# Reading a minibinder interface through its mutations

The starting design is a helical minibinder of 69 residues that sits against a lipocalin-like domain-containing protein.

Target: MDRAKALLGQWKYAAITTDRAVDINGDGIVNIDLYNTQEMQQCLKDNITSFSERGENQKGSYSLNENSLPCSEDSEFTNVEQDNYELINDNSIIRFDNRNEMRIVEMTKERFVVDTDDVLGGKSVIVTITYVK

Starting design: QRLEMSEEEALGMTAKELAEKLLELYIENPDVSPSEIAKENLSFAKELYRTATTQWFRELVKDYRRANQ

Predicted complex (target, then binder):
């Protein structure tokens, strides 16, 4: 499978978990499942992740955007994150200019799973994200 | 406009708690856009923490504006 080609397009979250329980929403309850619990706002769960090519000798474009139903009706910015990417290490790692790399655990044309590092509520964690088309 | 806290102190907060601090800063500086406040104060934050904090902050600003018409 050509992972560089399979990655292109728009992806939705399907699962988000961590290797240590964290509290994101401040309710004092920790969870490892962020997507199916109260830890994440619904409007965050609706965000769309996009990967696109720019040209043969250019890094790709990564973006995270709010859905048409955003967290705030009056938000003046719907682009949550923007970065440049390239695939490295036999197309097993998505390296970014600014954010932490995503390590590809599995990939098909309609689904991929990555690990990435973060700090949540004072804890260094590995976040595992499942994307679907 | 900048929070009066260290990055280590901020990273110890939940995303919602940090967003509440950003709201306090916005209220004190209403002529600065929320997106500029987030960009200036969340550069240390990565990945999900930054995204969650940013989206909590946007929701809090919306609620504040609605309450103050």
């Amino acid at each position: 499978m050509d992972r560089a080609k399979a990655l292109l397009g728009q992806w939705k979250y399907a699962a988000i978990t961590t290797d240590r329980a964290v509290d994101i929403n401040g309710d004092g309850i920790v969870n490892i499942d962020l997507y199916n619990t109260q830890e994440m706002q619904q409007c965050l769960k609706d965000n769309i992740t996009s990967f696109s090519e720019r040209g043969e000798n250019q890094k790709g474009s990564y973006s995270l955007n709010e859905n048409s139903l955003p967290c705030s009706e009056d938000s003046e910015f719907t682009n949550v994150e923007q970065d440049n990417y390239e695939l490295i290490n036999d197309n097993s790692i998505i390296r970014f200019d600014n954010r932490n790399e995503m390590r590809i655990v599995e990939m098909t044309k309609e689904r991929f799973v990555v690990d990435t590092d973060d700090v949540l509520g004072g804890k260094s964690v590995i976040v595992t994200i499942t994307y679907v088309k | 406009q900048r929070l009066e806290m260290s990055e280590e102190e901020a990273l110890g907060m939940t995303a919602k708690e940090l967003a509440e601090k950003l709201l306090e800063l916005y209220i004190e500086n209403p002529d600065v856009s929320p997106s500029e406040i987030a960009k200036e104060n969340l550069s240390f934050a990565k990945e999900l923490y930054r995204t969650a904090t940013t989206q909590w902050f946007r929701e809090l600003v919306k609620d504040y504006r609605r309450a103050n018409q």

The binder's fourth helix makes most of the contacts, meeting target residues that include Q41, L44, F77 and D118. The start of helix 2 rests against the target's D23 to G26 loop, and helix 1 touches target V119.

All structures and binding changes here come from computation, with nothing measured in the lab. Each variant is compared with the reference, the best design so far. Residues belong to the binder unless marked as the target's.

## T51->I

Problem: What is the verdict on T51->I?

Solution: Unfavourable, with far weaker predicted binding. T51, in helix 4, nestles against target L44, L64 and V80. Isoleucine might seem to suit these hydrophobic neighbours, yet the variant has no reliable placement on the target. The extra bulk or the missing hydroxyl may be responsible.

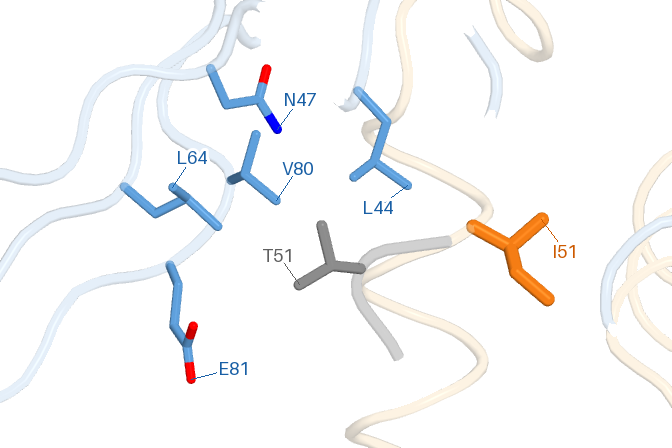
T51->I laid onto the earlier design's pose, with the old side chain gray, the new one orange, and target L44, N47, L64, V80 and E81 blue. Only one of the repeated predictions is pictured each time, with dashes for its possible hydrogen bonds; only those that persist from model to model count as bonds in the text.

## M13->L

Problem: Would the M13->L variant outcompete the reference for the target?

Solution: Yes, the prediction is that it would. Either side chain at this loop position only grazes target G121. Elsewhere, R58 gains a hydrogen bond to the backbone of target N79, and T51 loses contact with target V80. These changes do not clearly explain the gain. M13->L is carried forward.

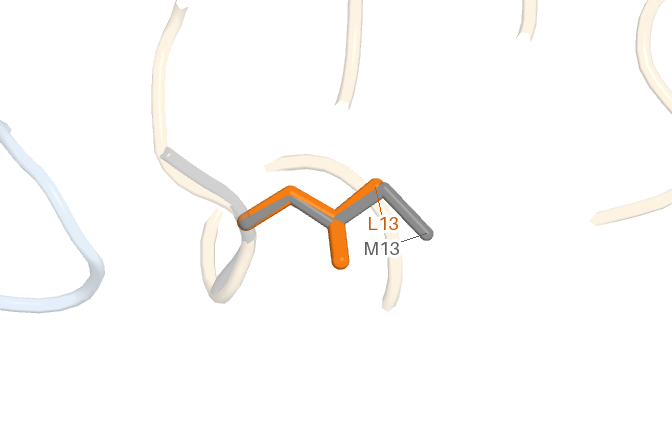
M13->L, with no target residue near enough to draw.

## Y49->P

Problem: With Y49->P, is binding tightened or loosened?

Solution: Greatly loosened, as modelled. In helix 4, Y49 lies against target L120 while its backbone hydrogen-bonds to target D118. Proline has no backbone NH to donate and no aromatic ring, which could explain why no convincing complex emerges.

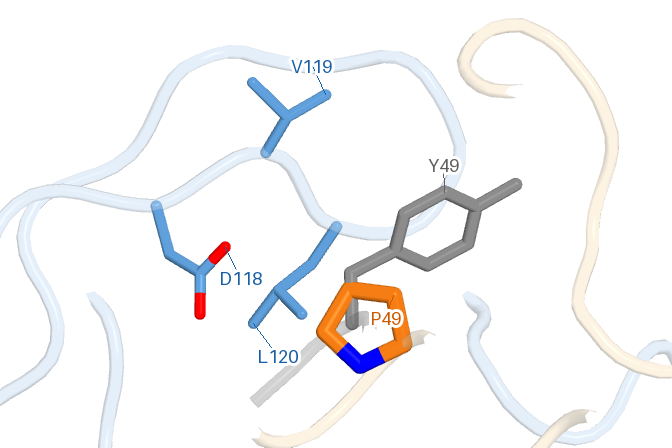
Y49->P beside target D118, V119 and L120.

## T51->W

Problem: In which direction does T51->W shift affinity?

Solution: Downward; predicted affinity drops steeply. In the current reference, T51 touches target L64 and hydrogen-bonds to target E81. Tryptophan, like isoleucine, leaves the binder's position uncertain, suggesting that this site needs a small side chain, a hydroxyl, or both.

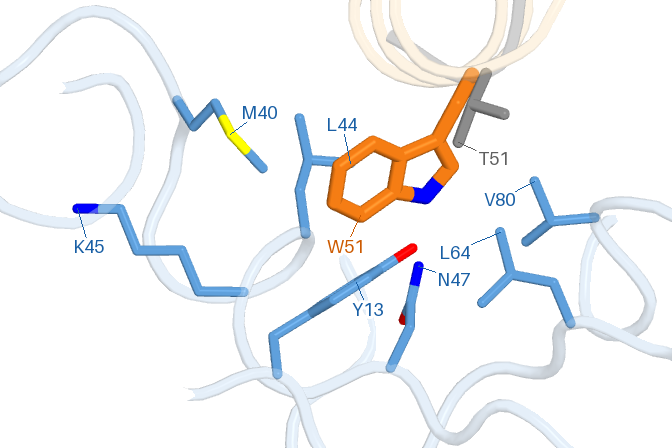
T51->W among target residues including M40, L44, L64 and V80.

## M5->I

Problem: What is the verdict on M5->I?

Solution: Unfavourable, with weaker computed binding. Neither residue at this loop position keeps a steady contact with the target, so the contacts offer no explanation.

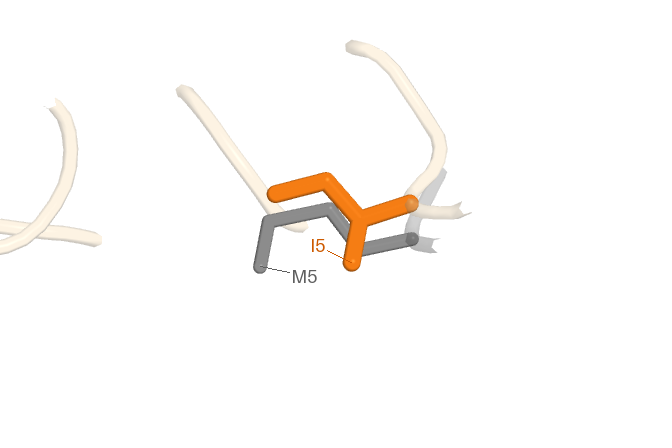
M5->I, with no target residue within drawing range.

## K16->G

Problem: Would the K16->G variant outcompete the reference?

Solution: No, it is expected to lose. Glycine keeps this helix 2 position's backbone hydrogen bond with target I24 but gives up lysine's packing against target N25. R58 also loses its bond to target N79, and new contacts from T14, A15 and E59 apparently do not compensate. The lost packing or glycine's flexibility within a helix may be the cost.

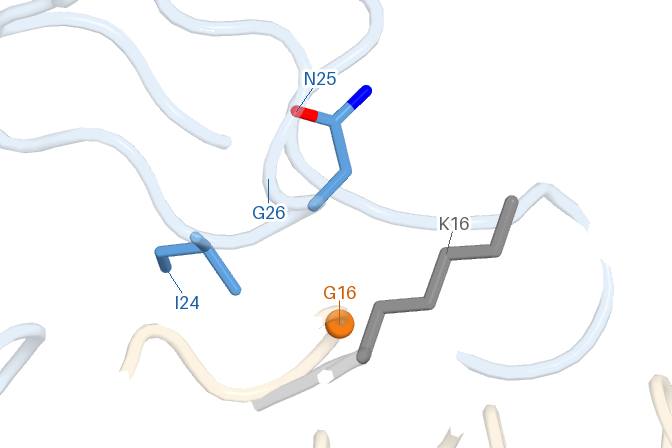
K16->G beside target I24, N25 and G26.

## W56->R

Problem: Does W56->R tighten or loosen binding?

Solution: It loosens predicted binding sharply. W56, in helix 4, rests against target N25 and Q41, and its backbone hydrogen-bonds to the latter. With arginine, no dependable binding arrangement appears. A flexible, charged chain is probably a poor substitute for the broad, flat ring.

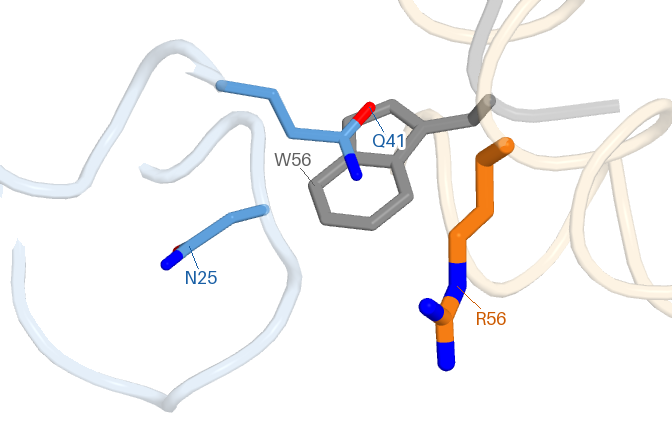
W56->R with target N25 and Q41.

## Y49->V

Problem: Which way does Y49->V move affinity?

Solution: Far downward, by the prediction. Valine still touches target L120, but the backbone bond to target D118 disappears and the binder shifts. T14 and A15 lose contacts around target I24, while E47 gains a hydrogen bond to target Y13 and R50 a salt bridge to target E81. Together with the proline result, this suggests that tyrosine helps seat the backbone against target D118.

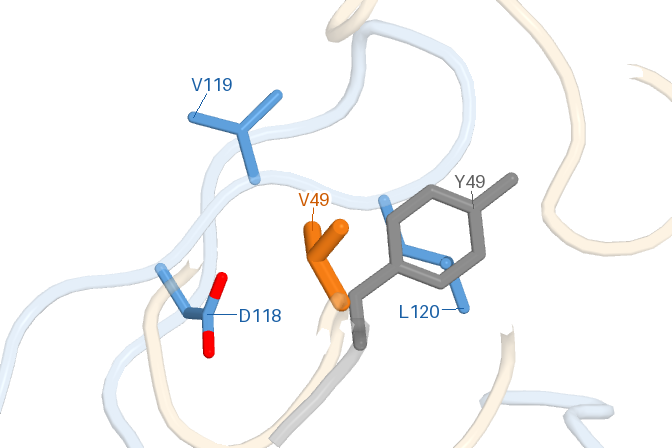
Y49->V near target D118, V119 and L120.

## K16->R

Problem: What is the verdict on K16->R?

Solution: Neutral, with modelled binding about unchanged. Arginine preserves both the backbone bond with target I24 and the packing against target N25. Unlike glycine, either long, helix-friendly side chain seems to serve. The reference keeps K16.

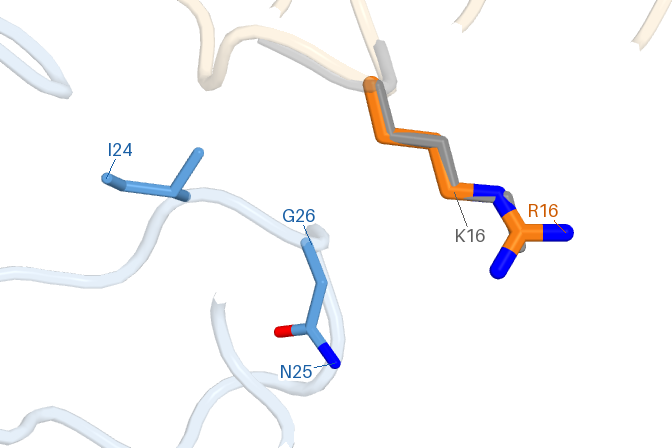
K16->R alongside target I24, N25 and G26.

## R66->E

Problem: Would the R66->E variant beat the reference for the target?

Solution: No, it is predicted to lose. R66, late in helix 4, forms a salt bridge with target E73. Glutamate makes no lasting contact, and R58's bond to target N79 goes too. Either lost attraction or repulsion between the acids could account for the result.

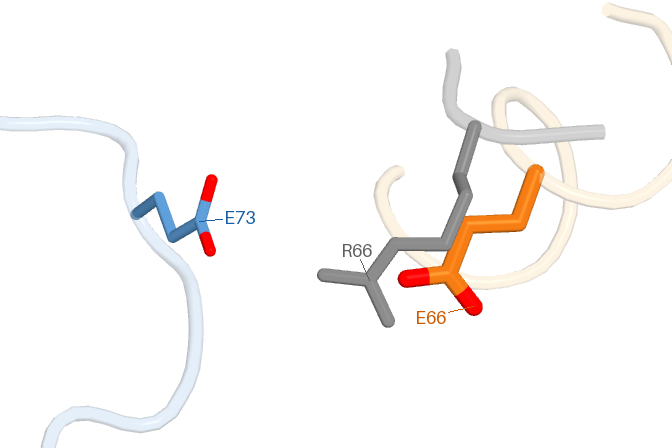
R66->E with target E73.

## L48->T

Problem: With L48->T, is binding tightened or loosened?

Solution: Much loosened, according to the computation. L48 begins helix 4, touching target L120 and bonding through its backbone to target D118. The threonine variant cannot be placed with confidence. Its shorter, polar side chain probably fills this hydrophobic spot poorly.

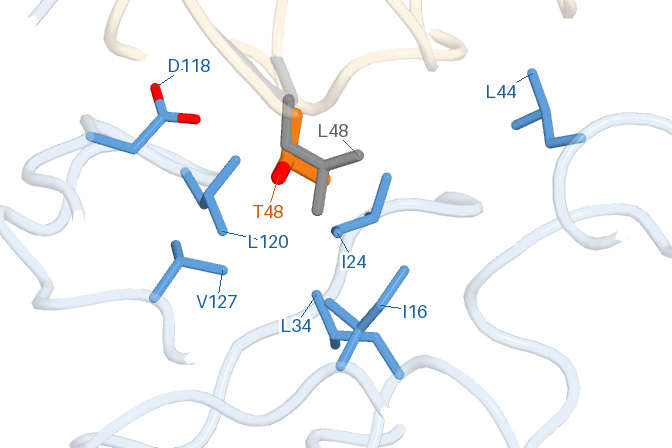
L48->T among target residues including I24, L34, D118 and L120.

## R66->S

Problem: In which direction does R66->S shift affinity?

Solution: Downward; affinity is expected to drop. Serine also forfeits the salt bridge with target E73, and R58 again lets go of target N79, although T54 gains contact with target F77. Since serine is neutral, losing the positive charge is a better shared explanation for both variants than repulsion.

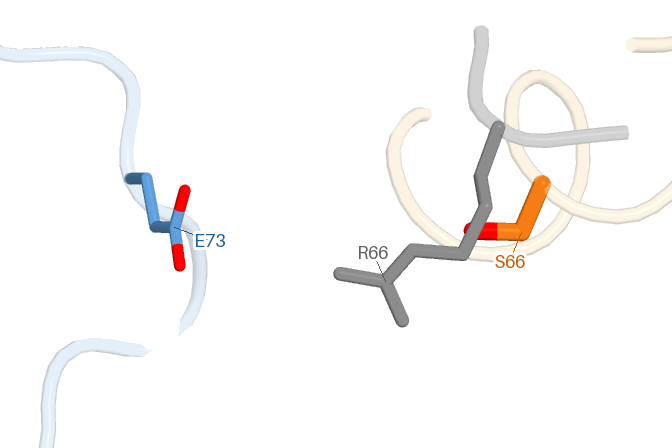
R66->S with target E73.

## Q55->N

Problem: What is the verdict on Q55->N?

Solution: Strongly unfavourable for predicted binding. Q55, in helix 4, fits against target L44, C71 and V80 and hydrogen-bonds to target N47 and E66. Asparagine offers the same amide on a chain one carbon shorter, yet yields no trustworthy pose. Reach appears to matter here.

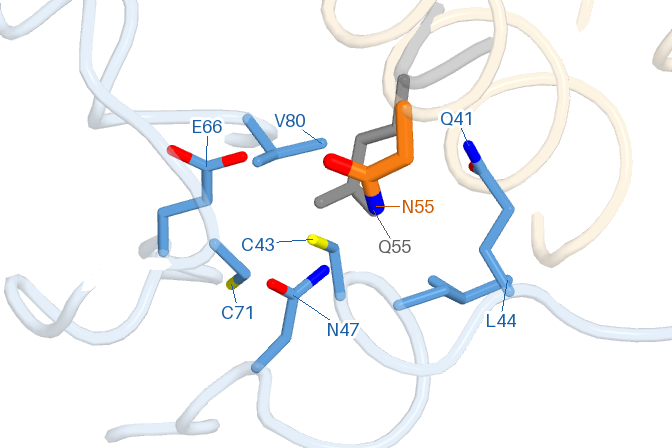
Q55->N amid target residues including L44, N47, E66, C71 and V80.

## R58->A

Problem: Would the R58->A variant outcompete the reference?

Solution: Yes, by a wide predicted margin. Alanine keeps this helix 4 position's contact with target F77 but drops arginine's hydrogen bonds to the backbone of target F77 and N79. Q55 also loses its bond to target E66. In exchange, S35 hydrogen-bonds to target E76, T51 regains target V80, and T54 meets target F77.

A small, helix-favouring residue may let the surfaces settle together. The result also cautions against blaming earlier losses on the missing bond to target N79. R58->A is carried forward.

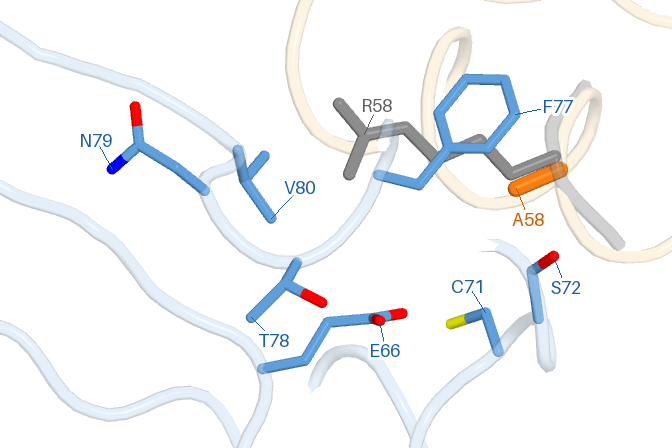
R58->A near target residues including E66, F77, N79 and V80.

## E47->G

Problem: Does E47->G tighten or loosen binding?

Solution: It tightens modelled binding. E47, in the loop before helix 4, forms a salt bridge with target R99, bonds to the backbone of target N100 and touches target D118. Glycine only brushes the target, and T51 slips off target V80. However, K46 now lies against target R99 and N100, pairing backbones with the latter. Glycine may free the loop to adjust, or relieve repulsion from nearby target acids. E47->G is carried forward.

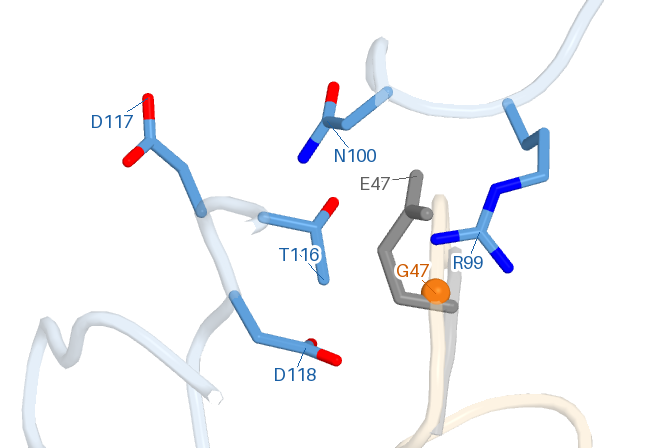
E47->G near target residues including R99, N100 and D118.

## E59->N

Problem: Which way does E59->N move affinity?

Solution: Neither way; computed affinity stays about level. This helix 4 position trades a hydrogen bond to target Q41 for packing against target C71 and a bond to its backbone. Q55's backbone also releases target Q41. Gains and losses seem to cancel, and E59 stays.

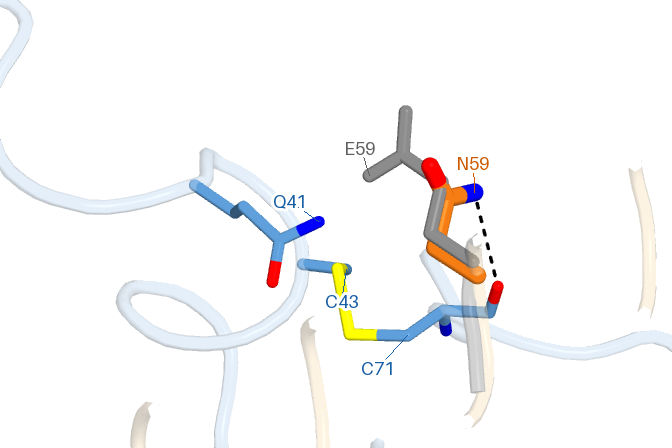
E59->N beside target Q41, C43 and C71.

## Q55->K

Problem: What is the verdict on Q55->K?

Solution: Unfavourable, with weaker predicted binding. Lysine retains glutamine's current contacts, adding packing against target C43 and a salt bridge with target E66. Meanwhile, K46 loses its hold on target R99 and N100. Lysine appears to have the reach that asparagine lacks, but accommodating it may cost more elsewhere than it earns locally. Q55 stays.

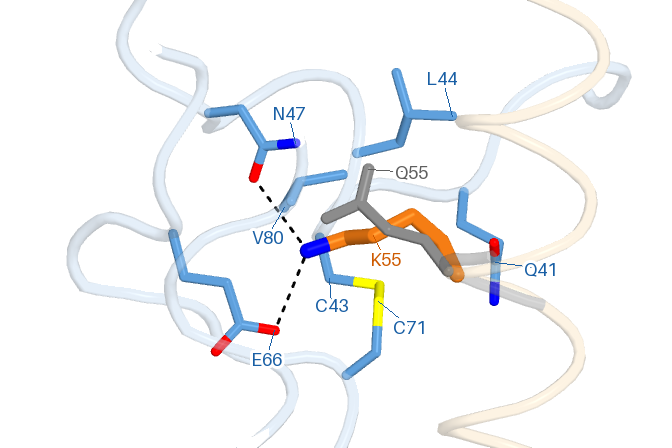
Q55->K amid target residues including C43, L44, N47 and E66.

## What this target wants from a binder

The best design overall combines M13->L, R58->A and E47->G, and is predicted to bind far better than the start.

Final design: QRLEMSEEEALGLTAKELAEKLLELYIENPDVSPSEIAKENLSFAKGLYRTATTQWFAELVKDYRRANQ

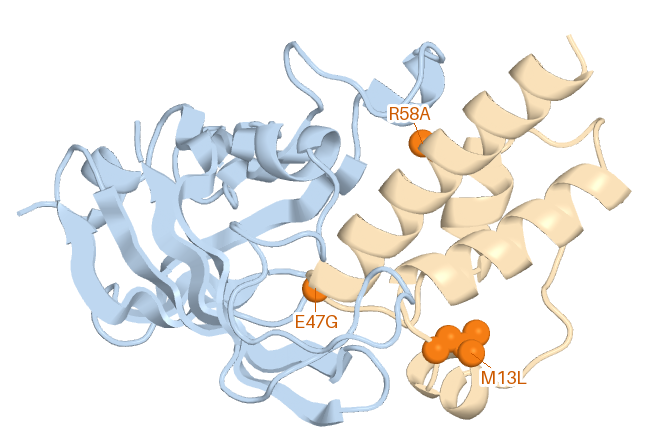
The final complex, with the target pale blue, the binder pale orange, and the side chains that differ from the start as orange spheres.

The predictions favour an interface carried by helix 4. Hydrophobic L48 and aromatic Y49 sit where the backbone bonds to target D118. Small, hydroxyl-bearing T51 fits beside target L64 and E81, Q55 supplies a long, neutral side chain reaching target N47, and W56 lays a broad ring against target N25 and Q41.

Around that core, they favour alanine at 58 against target F77, glycine at 47, arginine at 66 facing target E73, and lysine or arginine at 16. Leucine at 13 and methionine at 5 are preferred for reasons the contacts do not reveal.

They argue against enlarging 51, shortening or charging 55, replacing the rings at 49 and 56, making 48 small and polar, or placing glycine at 16. An extra salt bridge or hydrogen bond is worth judging by what happens across the whole interface.